User: How does a binder grip a surface that sets flexible, positively charged side chains beside a hydrophobic patch and an exposed strand edge? That is the problem posed by this site on a bacterial colicin E3-like ribonuclease domain-containing protein.

Target: MSPVGRTNDDWLGSQVKVNRKGNSRWRNAEGSRLYEWDSTHGHIEAYNKRGHHVGVLDSETGQLIGAAVKGRSIDV

Starting nanobody: EVQLVESGGGLVQPGGSLRLSCAASGFTISSYYMSWVRQAPGKGLEWIGEIKKDGSTDYNPSLKSLVTISRDNSKNTLYLQMNSLRAEDTATYYCTADDDEPTPGFGGFEYWGQGTTVTVSS

In silico complex, binder last:
Amino acid sequence: MSPVGRTNDDWLGSQVKVNRKGNSRWRNAEGSRLYEWDSTHGHIEAYNKRGHHVGVLDSETGQLIGAAVKGRSIDV
Amino acid sequence: EVQLVESGGGLVQPGGSLRLSCAASGFTISSYYMSWVRQAPGKGLEWIGEIKKDGSTDYNPSLKSLVTISRDNSKNTLYLQMNSLRAEDTATYYCTADDDEPTPGFGGFEYWGQGTTVTVSS
């Protein structure tokens, strides 16, 4: 199965891209949420400022479509 | 270990009322933003509202007249009072917690309960 790519004018396009090495990451304006693209499912993975998973967001609208996965995290 | 355990769901007739409970352990609920979220069968997640650390509440505007969120800090328990229930209120209701204030409809929640099911049917 091929990776799902982002589309132009998707919800992540309205977020602030984080200047970093490694996987691409975005944040909301206040920095309370971090986002990464899930190319396997075509969804957005959302994390809190401590890097703990808080949910799955729709690629077009940014609305919450899935609950947090316990233990899933990113480096912050 | 943080746990959130919802209870109080069940079958209720249209027009009825129901109070859901969420017992929290592993943290003090007044130190967190506590929320209720629901999911109707075959539908997406719908944010109901929150109670903030200071005890003030915010609600989904479409549900504001039907629901009340409260807490009892001495029992470490969050409540959802629902009135004038309709078939469309049939859903699984989840208790959630985050130490940051969530953006309604966006951003998610670090801790989720297993949910309690409410069925509104005559």

Advisor: It has to offer partners to the polar groups it buries while fitting closely against the nonpolar ones. Here the nanobody's third binding loop, CDR3, makes most of the contacts, helped by framework residues Leu45 and Trp112. Numbering is sequential along each chain, with no antibody scheme. All structures and outcomes here are computed predictions, not measurements. Each variant is compared with the parent, the best design so far.

User: What does the CDR3 mutation E101S do?

Advisor: Glu101 has no steady target contact. The variant ranks about the same, so the parent stays. Serine finds no partner either.

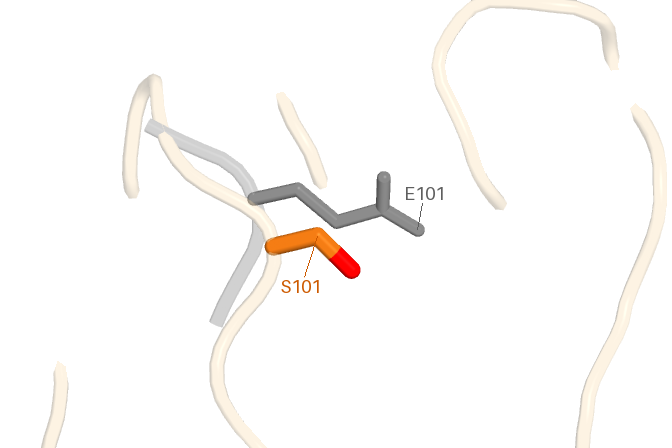
E101S, with no target residue near enough to draw; close-ups show old side chains in gray, new ones in orange and target residues in blue. Here and below, any dashes link polar atoms that lie close in one sampled model; the text follows the consensus of the predictions, so the two can differ.

User: And F106N, further along that loop?

Advisor: Phe106 rests against the target's Trp11, Gly62 and Gln63. The modelled interface improves, making this the parent. Asparagine only grazes target Trp11, Tyr35, Leu57 and Gly62, so the contacts offer little explanation, though a smaller polar group may fit more easily.

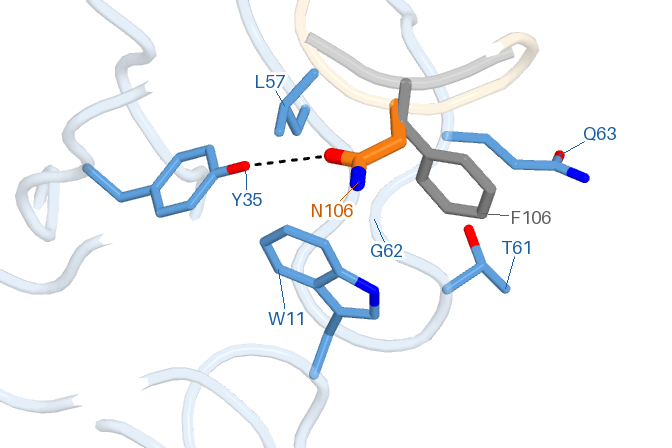
F106N beside target Trp11, Tyr35, Leu57, Gly62 and Gln63.

User: What about D99T?

Advisor: Asp99, in CDR3, forms a salt bridge with target Arg50. This variant ranks far worse. Threonine offers Arg50 only a hydrogen bond, and the binder's Glu110 loses its bond to target Asn48 and its packing against His52. The charge pair probably steadies this region.

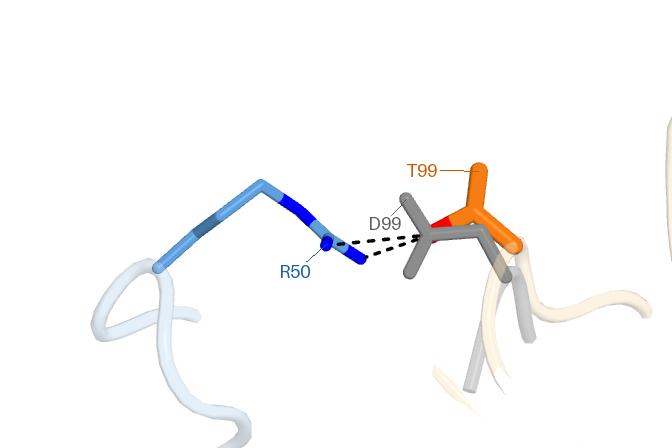
D99T beside target Arg50.

User: Suppose I29M, D99E, E101S and F109Y come together?

Advisor: Ile29, in CDR1, and Glu101 lack steady contacts. Asp99 pairs with target Arg50, while CDR3's Phe109 lies against target Leu64 and bonds backbone to backbone with Val54. The combination ranks better, and all four mutations carry forward.

Glu99 keeps the salt bridge and also packs against Arg50, Ser101 gains a backbone hydrogen bond to target Ser32, and Met29 still has no partner. Tyr109 holds Val54 but leaves Leu64. The binder's Asp98 now reaches target Asn48 and Arg50, and its Asp100 gains a backbone bond to target Arg33 as its Gly107 loses one. This variant alone cannot apportion the credit.

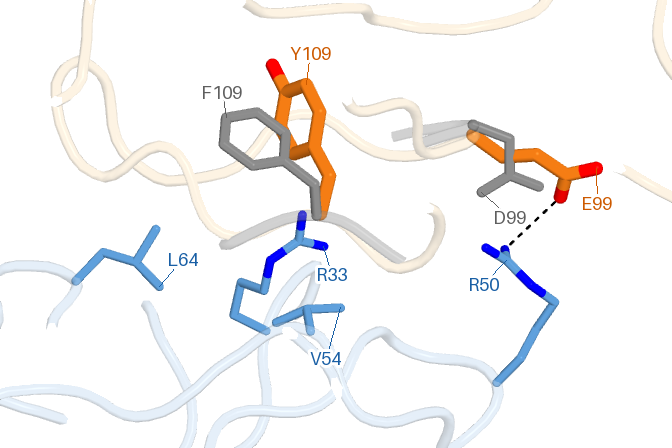
F109Y and D99E among target Arg33, Arg50, Val54 and Leu64.

User: How does S101Y fare?

Advisor: Ser101 has that backbone bond to target Ser32. With tyrosine, the modelled interface deteriorates. The new residue merely brushes Ser32, and hydrogen bonds vanish from binder Asp100 to target Arg33 and from binder Asn106 to target Gly62. Its bulk may displace the loop.

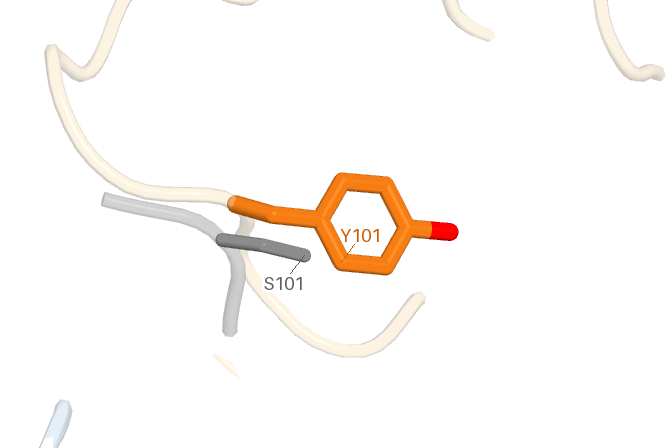
S101Y, with no target residue close enough to show.

User: What happens with D98N?

Advisor: Asp98, in CDR3, forms salt bridges with target Arg33 and Arg50 and a hydrogen bond with Asn48. The ranking is essentially unchanged, and the parent keeps aspartate. Asparagine only skims Arg33, but the binder's Asp100 trades its backbone bond to that arginine for a salt bridge, and its Gly105 and Gly107 gain backbone bonds to the target. This rearrangement may offset the losses.

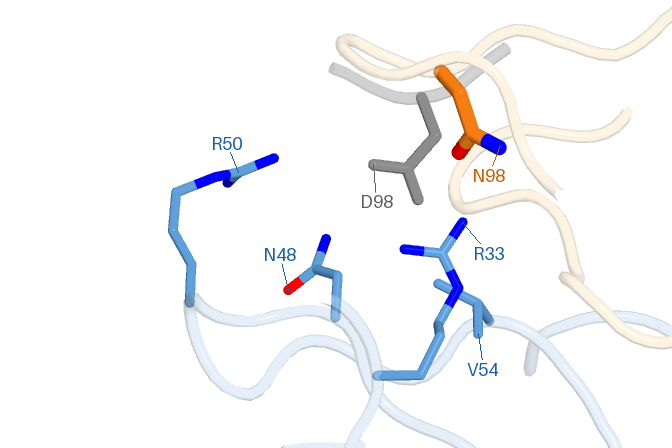
D98N with target Arg33, Asn48, Arg50 and Val54.

User: And P102E?

Advisor: Pro102, midway along CDR3, leans on target Arg33. The modelled interface holds about level, so proline stays. Glutamate retains the packing and adds a salt bridge to Arg33, while binder Asn106 loses its bond to target Gly62. An extra charge pair need not bring a net gain.

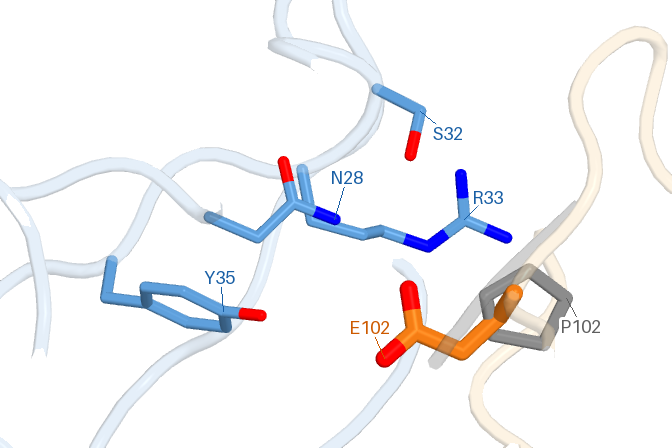
P102E near target Asn28, Ser32, Arg33 and Tyr35.

User: What does Y109V do?

Advisor: Tyr109 shares a backbone hydrogen bond with target Val54. Valine ranks worse. That bond survives, but binder Asp98 loses its bond to target Asn48, as does binder Asp100 to target Arg33. The larger side chain may help position its neighbours.

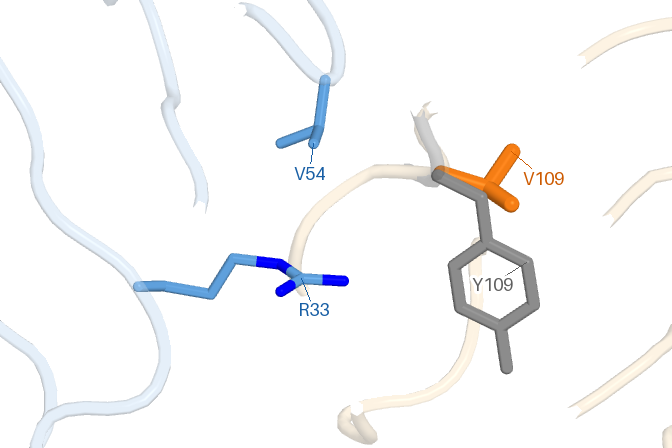
Y109V beside target Arg33 and Val54.

User: How about D98E?

Advisor: Asp98 engages target Arg33, Arg50 and Asn48. The modelled interface deteriorates sharply. Glutamate keeps both salt bridges but drops the Asn48 bond, and the binder's Asp100 and Asn106 lose hydrogen bonds too. Since asparagine is tolerated, length appears to matter more than charge here.

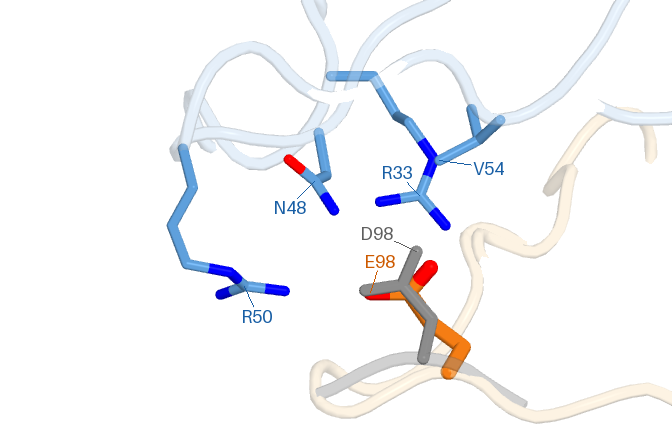
D98E with target Arg33, Asn48, Arg50 and Val54.

User: And E99Q?

Advisor: Glu99 lies along target Arg50 and pairs with its charge. The variant ranks far worse. Glutamine preserves the packing without the salt bridge, and binder Asp98 loses its bond to target Asn48. With shape nearly unchanged, this points to the negative charge, as D99T does.

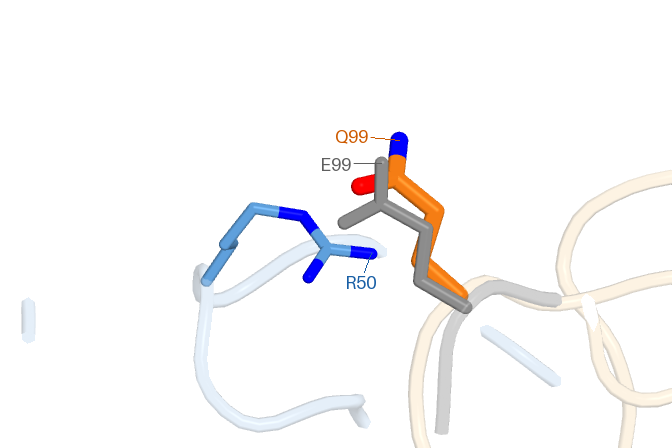
E99Q beside target Arg50.

User: What does the reversal N106F do in this parent?

Advisor: Asn106 hydrogen-bonds to the backbone of target Gly62. Restoring phenylalanine ranks worse. The ring settles against target Gly62 and Gln63 in place of that bond, again suggesting that this spot suits a small polar residue.

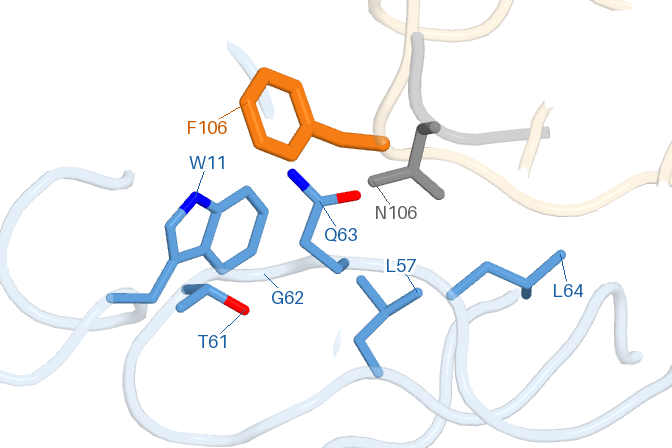
N106F near target Trp11, Leu57, Gly62 and Gln63.

User: What about P102G?

Advisor: Pro102 sits against target Arg33. The modelled interface improves, and this variant becomes the parent. Glycine hardly contacts Arg33, but the binder's Ser101 and Asn106 gain backbone hydrogen bonds to it. Added flexibility may let the loop wrap around the arginine, outweighing the loss of binder Asp98's salt bridge to target Arg50 and some nearby packing.

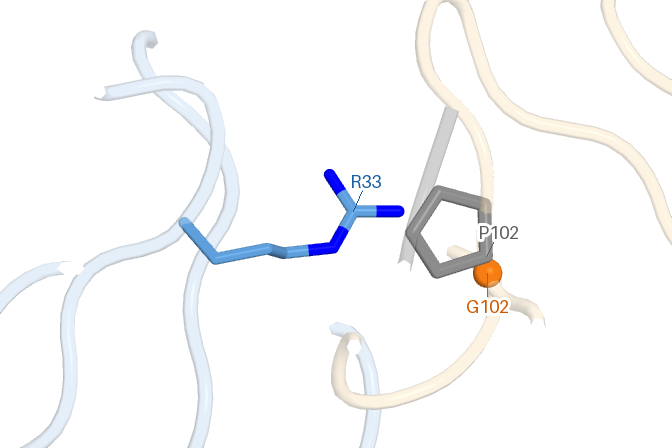
P102G beside target Arg33.

User: How does Y109F compare?

Advisor: Tyr109 still has its backbone bond to target Val54. Removing the hydroxyl ranks worse. Phenylalanine keeps that bond and regains packing against target Leu64, while a backbone bond to target Arg33 passes from binder Asp100 to Gly107. The hydroxyl has no evident target partner, so its benefit may be indirect.

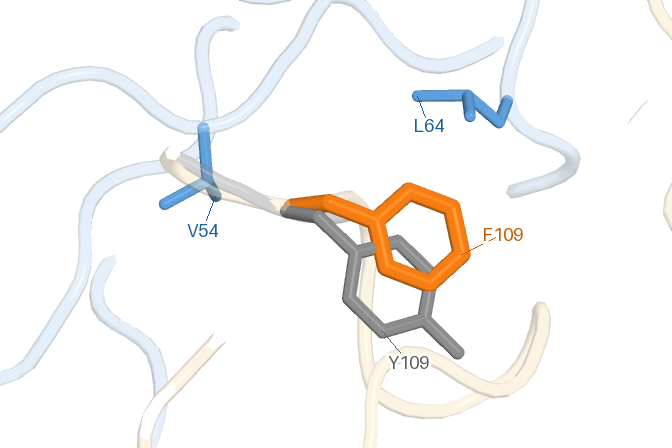
Y109F beside target Val54 and Leu64.

User: And S101Y, now that glycine is next door?

Advisor: Here Ser101 makes a backbone bond to target Arg33. The modelled interface deteriorates greatly. Tyr101 bonds to target Ser32 instead, and binder Asn106 also loses its Arg33 bond, although the binder's Asp98 and Asp100 gain salt bridges to target Arg50. The ring probably disturbs the loop's fit around Arg33.

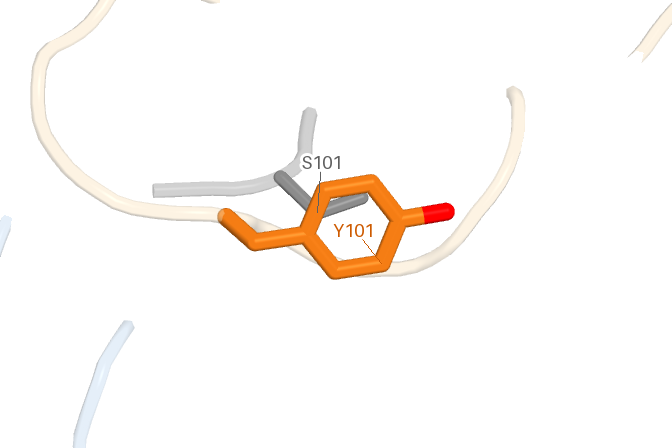
S101Y, with no target residue within drawing range.

User: What happens with E99D?

Advisor: Glu99 pairs with target Arg50. The shorter acid ranks worse. Its salt bridge persists, so the contacts don't explain the difference, but glutamate's reach may allow better geometry.

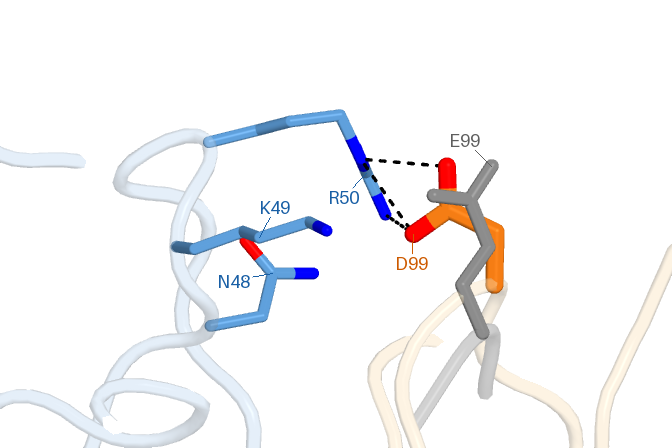
E99D near target Asn48, Lys49 and Arg50.

User: Suppose CDR3 takes G105N, G107I, G108P and E110L together?

Advisor: Gly105 lightly touches the target around Trp11, and Gly107 around Val54. Gly108 makes a backbone bond to target Arg33, while Glu110 hydrogen-bonds to target Asn48 and His52 and rests against the latter. This variant ranks far worse, leaving the parent in place.

Asn105 and Ile107 find no steady partners. Pro108 keeps the Arg33 bond and packs against target Ala46, Val54 and Leu57, and Leu110 exchanges the polar contacts for packing against Val54. The binder's Lys53 also approaches the like charge of target Arg50. Lost hydrogen bonds, stiffening and repulsion could all contribute, but no mutation can be singled out.

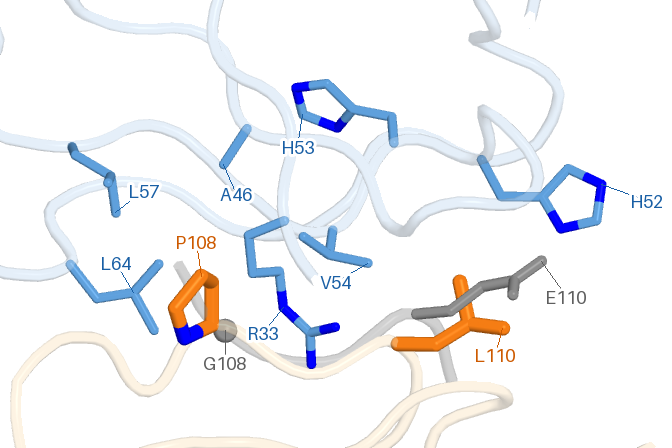
E110L and G108P among target Arg33, Ala46, His52, Val54 and Leu57.

User: Which design is best overall?

Advisor: The one carrying I29M, D99E, E101S, P102G, F106N and F109Y. It ranks far better than the start, and its interface is predicted with confidence, although I29M's own contribution is unknown.

Final nanobody: EVQLVESGGGLVQPGGSLRLSCAASGFTMSSYYMSWVRQAPGKGLEWIGEIKKDGSTDYNPSLKSLVTISRDNSKNTLYLQMNSLRAEDTATYYCTADEDSGTPGNGGYEYWGQGTTVTVSS

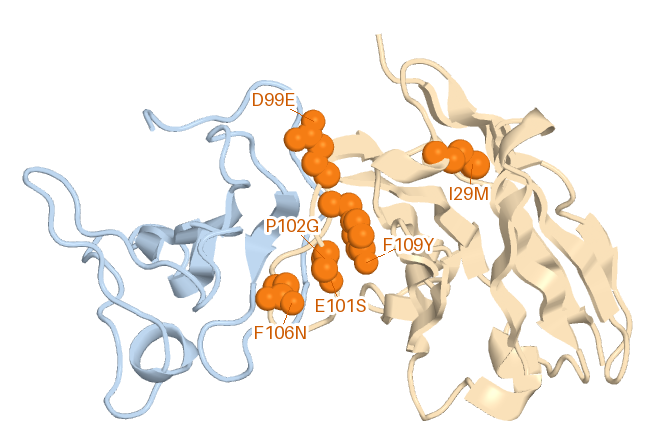
The final complex, with the target in pale blue, the binder in pale orange and side chains that differ from the start as orange spheres.

User: So what does this target want from a binder?

Advisor: The predictions favor an acidic CDR3 with carefully matched side chain lengths. Binder position 99 wants a negative charge facing target Arg50, preferably glutamate, while 98 wants a short side chain, aspartate or asparagine. Serine at 101, glycine at 102 and asparagine at 106 appear to help the loop gather backbone hydrogen bonds around target Arg33. Tyrosine is preferred at 109, where the backbone pairs with target Val54.

The best model also keeps binder Asp100 against target Lys49, binder Glu110 against target Asn48 and His52, and framework Leu45 and Trp112 over target Leu64, though no variant isolates their roles.

The predictions argue against a neutral residue at 99, a longer one at 98, aromatic rings at 101 or 106, and replacing the binder's glycines at 105, 107 and 108 together with its Glu110.